The binder covers a largely helical face of the exodeoxyribonuclease 7 small subunit, where a tryptophan lies among leucines and other nonpolar residues, with glutamates nearby. The binder is a nanobody, and it meets this face with both its CDR loops and its framework. All structures and binding effects here are computed predictions, with no experimental measurement behind them.

Target: MSQEPPARPDPATLSYEQARAELVDVVQRLEQGAATLEDSLALWERGEALAARCQEWLDGARDRLARVSPASGGATEAPAPAERDR

Starting nanobody: EVQLVESGGGQVETGGSLRLSCQASGSTLIDYSIAWFRQRPGKEREFVATIFTPPGVITYGSSVKGRFTISRDNAKSTVYLQMNSLKPEDTAVYYCYASRDIEESWGQGTQVTVSS

Structure prediction before any mutation:
Amino acid sequence: MSQEPPARPDPATLSYEQARAELVDVVQRLEQGAATLEDSLALWERGEALAARCQEWLDGARDRLARVSPASGGATEAPAPAERDR
Amino acid sequence: EVQLVESGGGQVETGGSLRLSCQASGSTLIDYSIAWFRQRPGKEREFVATIFTPPGVITYGSSVKGRFTISRDNAKSTVYLQMNSLKPEDTAVYYCYASRDIEESWGQGTQVTVSS
């Protein structure tokens, strides 16, 4: 139960760039070693979740690009369609 | 619940090599992230190496990087830790750790002793 999460959001909510940046940081800290087993496991668990998030993003982005390829706009300049569900 | 059994520990001289194995029973390891930790005499367990799954990201503690290699054989439900250029400081009980979602499991540990 994560009643008092640190200032870091749940990895499942991060963008690819956010997850990758934090994963690099977590891995560096894990490589350097933590003072306690508890700290090492916390870093390890965070790294696991961040790595999974990066993979989810890449898989989802690949699928979305395949579905939105040349036939569908929104690639770069589609401001109006993006506002449709407000 | 996955059960883990380490093997391959033993005594070896400085500069020698050992390969540790961590074999799962009751399940495969394909969906688990796997790590090796070690507990040196008088110290807490510390991180050694991991494979994060997915996507298979591998990293090592700085004290073993370049000397140890973690690998996985999913057909045998086994993860290995190849330890080369061993030093007396590598003397420890080595533990395999596996995690998937909220499920986690530790092996019983295998002793590695590196004599000078």
């Amino acid at each position: 139960m994560s009643q008092e999460p640190p200032a870091r959001p749940d990895p499942a909510t991060l963008s690819y760039e956010q997850a990758r940046a934090e994963l690099v940081d977590v891995v560096q800290r894990l490589e350097q070693g933590a003072a306690t087993l508890e700290d090492s496991l916390a870093l390890w668990e965070r790294g696991e979740a961040l790595a999974a998030r990066c993979q989810e993003w890449l898989d989802g982005a690949r699928d979305r690009l395949a579905r939105v390829s040349p036939a569908s706009g929104g690639a770069t300049e589609a401001p109006a369609p993006a506002e449709r569900d407000r | 619940e996955v059960q883990l059994v380490e093997s391959g520990g033993g005594q070896v001289e400085t500069g020698g090599s050992l390969r540790l194995s961590c074999q799962a029973s009751g399940s495969t390891l394909i969906d688990y992230s796997i790590a090796w930790f070690r507990q040196r005499p008088g110290k807490e367990r510390e991180f050694v190496a991991t494979i994060f799954t997915p996507p298979g990201v591998i990293t090592y503690g700085s004290s073993v990087k370049g000397r140890f290699t973690i690998s996985r054989d999913n057909a045998k439900s086994t993860v290995y830790l190849q330890m080369n250029s061993l030093k007396p400081e590598d003397t420890a009980v080595y533990y395999c750790y596996a995690s998937r979602d909220i499920e986690e499991s530790w092996g019983q540990g295998t002793q590695v002793t590196v004599s000078s």

Numbering is sequential along each chain rather than by an antibody scheme. Mutated residues always belong to the binder, and the partners they touch to the target. Each variant is built on and compared with the reference, the best design so far.

## Variant 1: T50I, P55K, S99Y

In CDR2, Thr50 hydrogen-bonds to target Trp44, and Pro55 rests against Ala51 and Gln55. Ser99 in CDR3 also touches Trp44. Computed binding goes down sharply. No reliable pose emerges, so a lost hydrogen bond and crowding around Trp44 are only possible explanations.

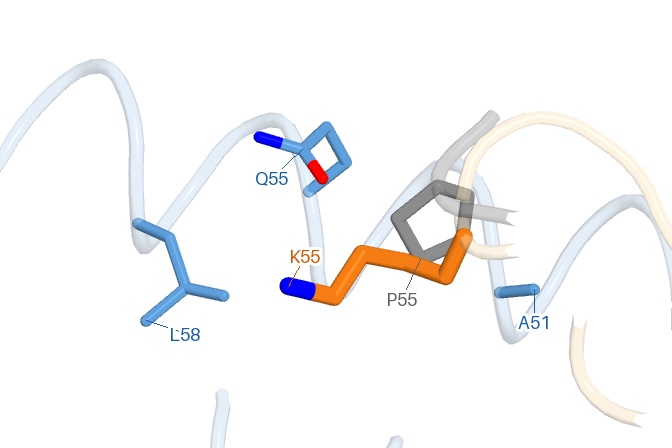
P55K near target Ala51, Gln55 and Leu58, with the old side chain gray, the new one orange and target residues blue. These views use one predicted model apiece and draw its polar contacts as dashes; the description keeps to bonds found in a majority of the models.

## Variant 2: F52R, S99H

Phe52 in CDR2 covers target Trp44, Gly47, Glu48 and Ala51, while Ser99 meets Trp44. With both replaced, computed binding goes down. His99 touches Trp44 and Glu45, but Arg52 keeps only Glu48 and Ala51. Losing the aromatic contact with Trp44 may contribute.

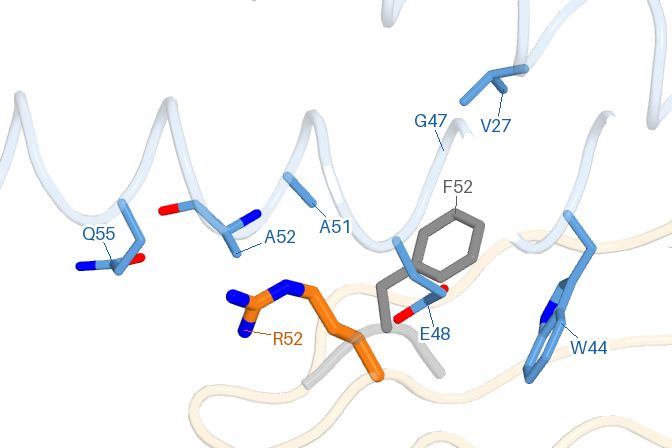
F52R with target Trp44, Gly47, Glu48 and Ala51.

## Variant 3: I34L, F52L

Ile34 in CDR1 only grazes target Trp44, whereas Phe52 lies against it. Computed binding goes down by a wide margin, and the complex cannot be modelled with confidence. Leucine may substitute poorly for a flat ring, though the change at 34 could also disturb the nanobody's own packing.

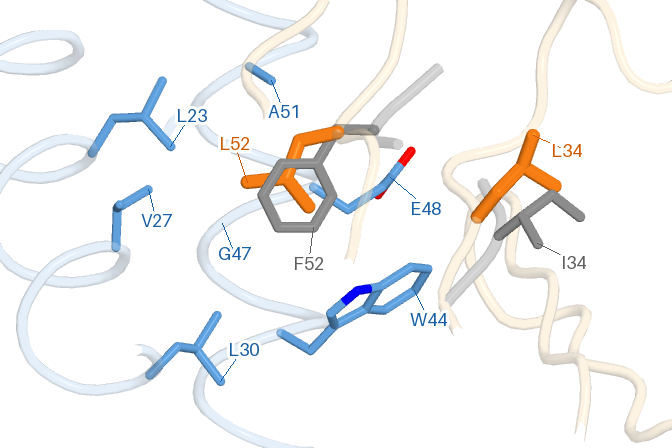
F52L and I34L by the target surface around Trp44.

## Variant 4: T59G

Thr59 in CDR2 touches target Val27 and hydrogen-bonds to Glu31. Without its side chain, computed binding goes up, and this variant becomes the reference.

Gly59 scarcely reaches either partner, but contacts shift elsewhere: binder Phe52 gains target Leu23, binder Phe37 gains Ser40, and binder Glu44 settles against Leu37. Binder Ser33 releases Glu48, and Pro55 releases Gln55. Glycine probably lets the whole nanobody seat differently, which can outweigh a hydrogen bond.

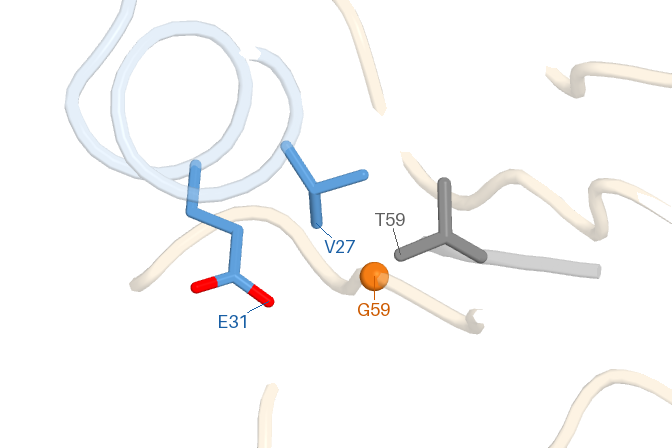
T59G opposite target Val27 and Glu31.

## Variant 5: S33N, S99Y

Ser33 in CDR1 sits against target Trp44, and Ser99 now just brushes Trp44, Glu45 and Glu48. Computed binding goes down steeply, leaving no dependable pose to inspect. Both variants containing Tyr99 behave this way, which suggests crowding, although neither isolates it.

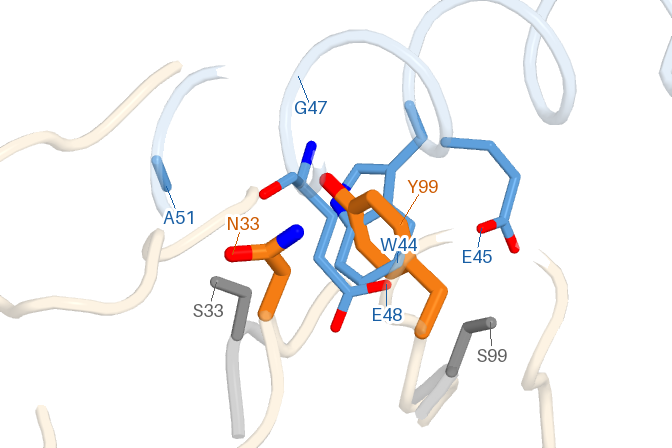
S99Y and S33N laid onto the earlier design's pose, near target Trp44, Glu45 and Glu48.

## Variant 6: S99G, D101G, E104K

All three positions lie in CDR3. Ser99 makes only glancing contact, and Asp101 and Glu104 have no steady partner. Computed binding goes up, and all three mutations enter the reference.

The Gly101 backbone hydrogen-bonds to target Glu48, Lys104 forms a salt bridge with Glu45, and Gly99 stays marginal. Removing two negative charges and adding a positive one plausibly suits this acidic patch, but the individual contributions cannot be separated.

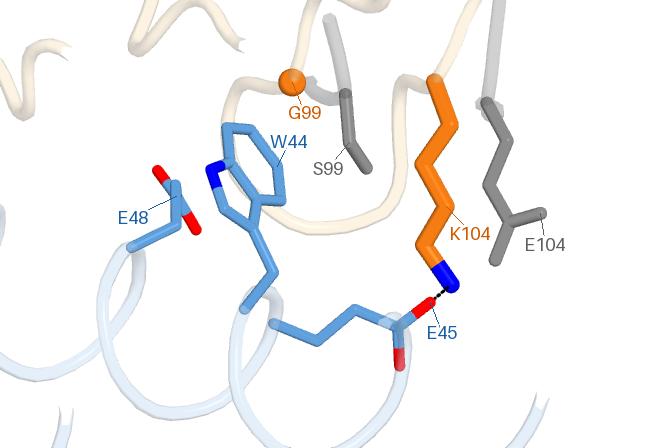
S99G and E104K with target Trp44, Glu45 and Glu48.

## Variant 7: G59T, G99A

Gly59 lies lightly against target Val27 and Glu31, and Gly99 against Trp44 and Glu48. When both gain side chains, computed binding goes down. Thr59 recovers its hydrogen bond to Glu31 and Ala99 meets Trp44, yet binder Phe52 loses Leu23 and Val27. The local gains seem to cost nonpolar packing elsewhere.

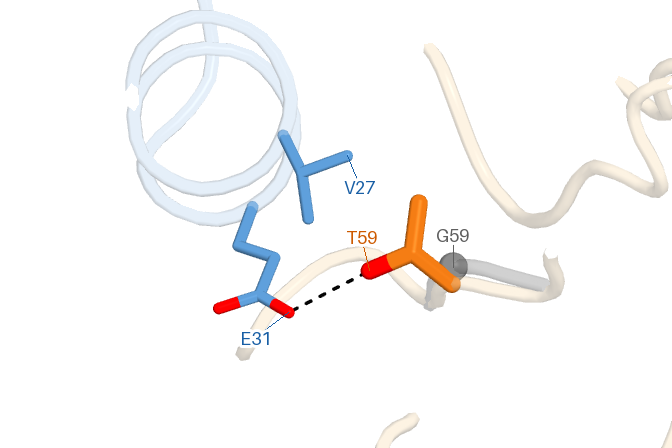
G59T near target Val27 and Glu31, with the old binder laid onto the new pose.

## Variant 8: S33F, T50S, F52Y

Ser33 touches target Trp44 and Glu48, Thr50 hydrogen-bonds to Trp44, and Phe52 spans the surface between Leu23 and Glu48. Here computed binding goes down. Phe33 adds contacts with Ala51 and Ala52, and Tyr52 hydrogen-bonds to Trp44, but Ser50 loses the threonine's bond. That loss, or the cost of burying a hydroxyl, may outweigh the additions.

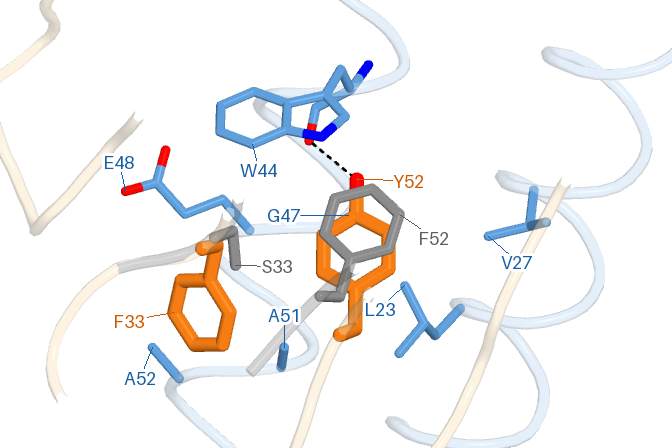
F52Y and S33F with target Trp44, Glu48, Ala51 and Ala52.

## Variant 9: Y97F

Tyr97 in CDR3 presses against target Leu41 and Trp44. Computed binding is essentially unchanged, and the reference keeps tyrosine. Phe97 holds both contacts, suggesting that the ring matters more than its hydroxyl.

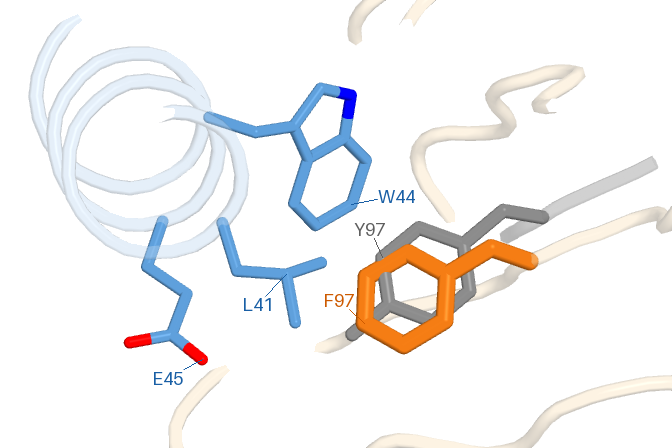
Y97F beside target Leu41, Trp44 and Glu45.

## Variant 10: F52Y, G59R, Y97I

Phe52 links target Leu23, Val27 and Leu30 with the Trp44 region, Gly59 skims Val27 and Glu31, and Tyr97 covers Leu41 and Trp44. Computed binding goes down. Arg59 forms a salt bridge with Glu31, but Tyr52 loses Leu23, Val27 and Leu30, and Ile97 loses Leu41. The charge pair apparently cannot repay the lost hydrophobic contact.

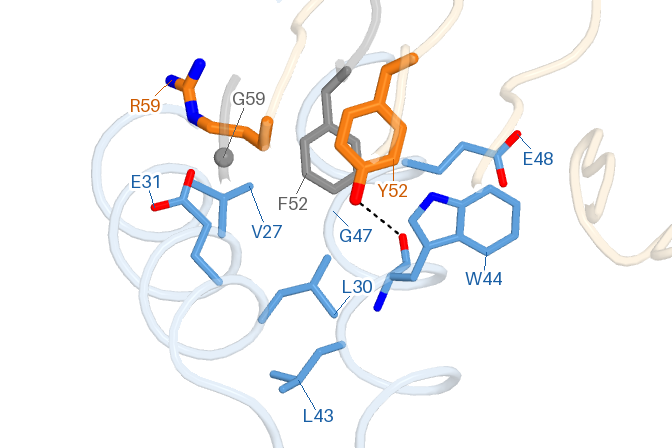
F52Y and G59R with target Val27, Glu31, Trp44 and Glu48.

## Variant 11: P54A, E103D

Pro54 in CDR2 touches target Gln55, while Glu103 in CDR3 has no lasting contact. Computed binding goes up, so both mutations are carried forward. Ala54 now meets Ala51, as does binder Phe52, and Asp103 remains without a partner. Removing proline may let CDR2 settle more closely, though an indirect effect of Asp103 is possible.

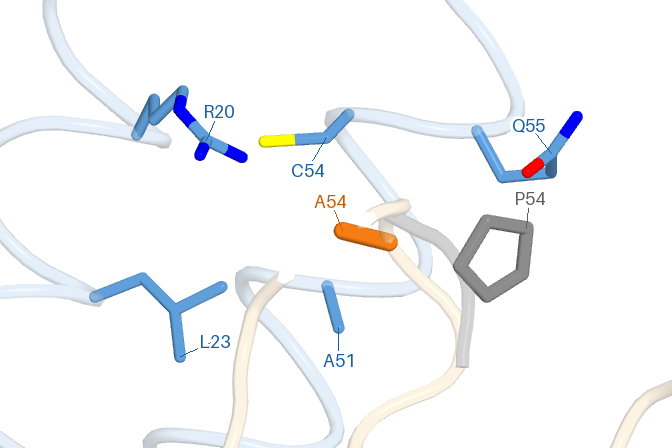
P54A near target Ala51, Cys54 and Gln55.

## Variant 12: R100D

Arg100 in CDR3 makes only faint contact with target Glu48. On reversing its charge, computed binding goes down. Asp100 gains a backbone hydrogen bond to Glu48, while binder Ser33 loses touch with that residue. Repulsion from the acidic patch is a likely cause, since charges interact without touching.

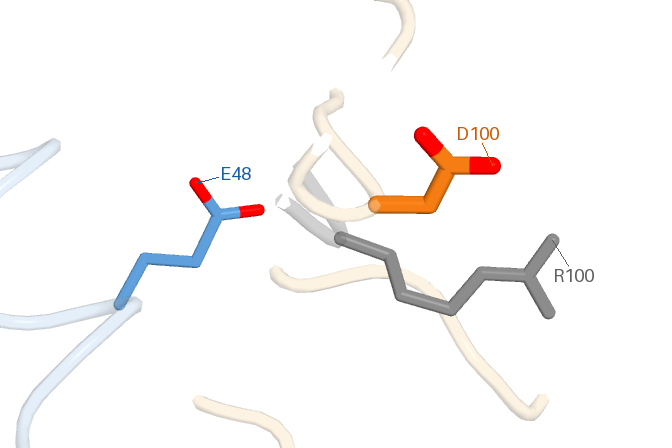
R100D beside target Glu48.

## Variant 13: I58R, G59N, G101L

Ile58 and Gly59 graze target Val27 and Glu31, and the Gly101 backbone bonds to Glu48. Computed binding goes down with this set. Arg58 and Leu101 find no steady partner. Asn59 hydrogen-bonds to Glu31, but binder Phe52 loses Leu23 and Val27, again suggesting that a side chain at 59 displaces CDR2.

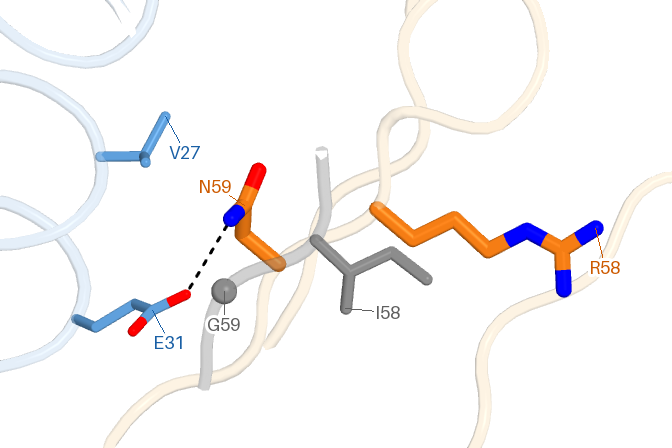
G59N and I58R opposite target Val27 and Glu31.

## Variant 14: F52S, G99F

Phe52 fills the patch around target Leu23, Val27, Trp44 and Ala51, while Gly99 hardly meets Trp44 and Glu48. Computed binding goes down heavily. Ser52 offers only a hydrogen bond to Glu48, and Phe99 lies across Trp44, Glu45 and Glu48. A ring at 99 seems unable to replace one at 52.

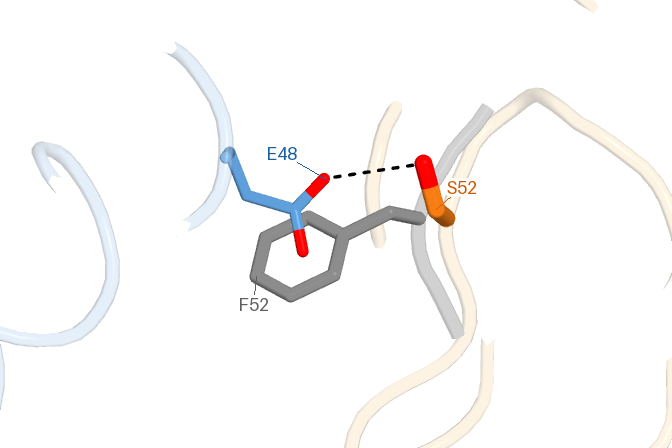
F52S near target Glu48, with the old binder laid onto the new pose.

## Variant 15: Y97S

In the current reference, Tyr97 touches target Leu41 and Trp44 and also hydrogen-bonds to Glu45. With serine, computed binding goes down. Only the Trp44 contact survives. Since phenylalanine is tolerated, the likely requirement is a ring that reaches Leu41.

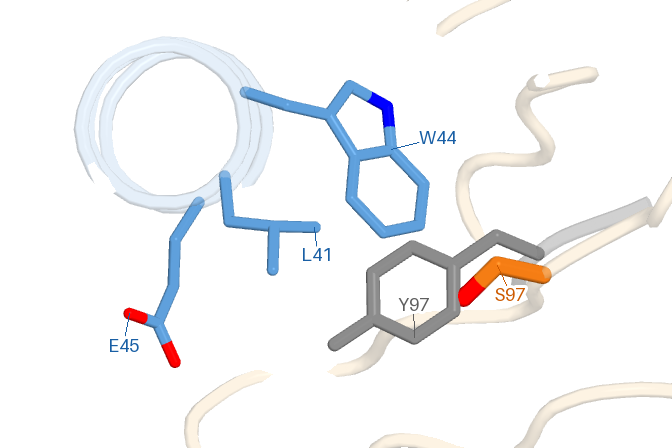
Y97S beside target Leu41, Trp44 and Glu45.

## Variant 16: F52W, I58E, R100F

Phe52 occupies its patch beside target Trp44, Ile58 brushes Val27 and Glu31, and Arg100 brushes Glu48. Computed binding goes down sharply. The new residues keep the same partners, so their contacts do not explain the drop. Binder Gly101 does lose its bond to Glu48, and added bulk or a more negative charge may contribute.

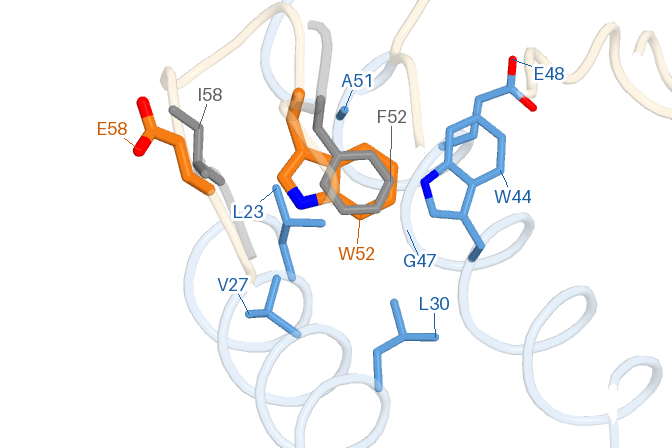
F52W and I58E with target Leu23, Val27, Trp44 and Glu48.

## Variant 17: S33R

Ser33 rests against target Trp44 and Glu48. Computed binding holds about level, and serine stays in the reference. Arg33 adds a salt bridge to Glu48 and reaches Ala51 and Ala52, while binder Ala54 loses Ala51. The cost of desolvating and ordering arginine may cancel the gains.

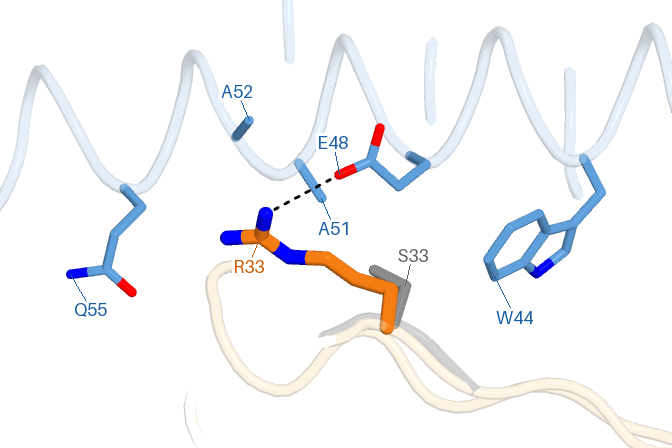
S33R with target Trp44, Glu48, Ala51 and Ala52.

## What the target asks of a binder

The best design is variant 11, carrying P54A, T59G, S99G, D101G, E103D and E104K. Relative to the start, its computed binding goes up greatly.

Final nanobody: EVQLVESGGGQVETGGSLRLSCQASGSTLIDYSIAWFRQRPGKEREFVATIFTAPGVIGYGSSVKGRFTISRDNAKSTVYLQMNSLKPEDTAVYYCYAGRGIDKSWGQGTQVTVSS

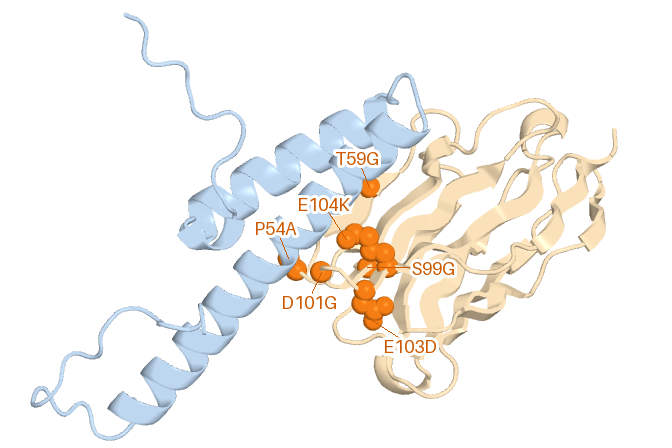
The final complex, with the target pale blue, the binder pale orange and side chains that differ from the start as orange spheres.

The predictions favor a close fit around target Trp44, made by binder Ser33, Ala35, a hydrogen-bonding Thr50, Phe52 and an aromatic ring at 97. In the framework, binder Phe37, Phe47 and Trp106 cover the target's leucines, and Lys65 pairs with target Glu31. The predictions also favor glycine at 59 and, as parts of combined changes, alanine at 54 and glycines at 99 and 101. Near target Glu45 and Glu48, they prefer a CDR3 bearing Arg100 and Lys104.

They disfavor aspartate at 100, loss of the ring at 97, and side chains at 59, even those that bond to target Glu31. Replacing Phe52 or enlarging residue 99 always accompanies lower computed binding, although neither is tested alone. On this surface, an extra polar contact is not predicted to be worth giving up hydrophobic packing.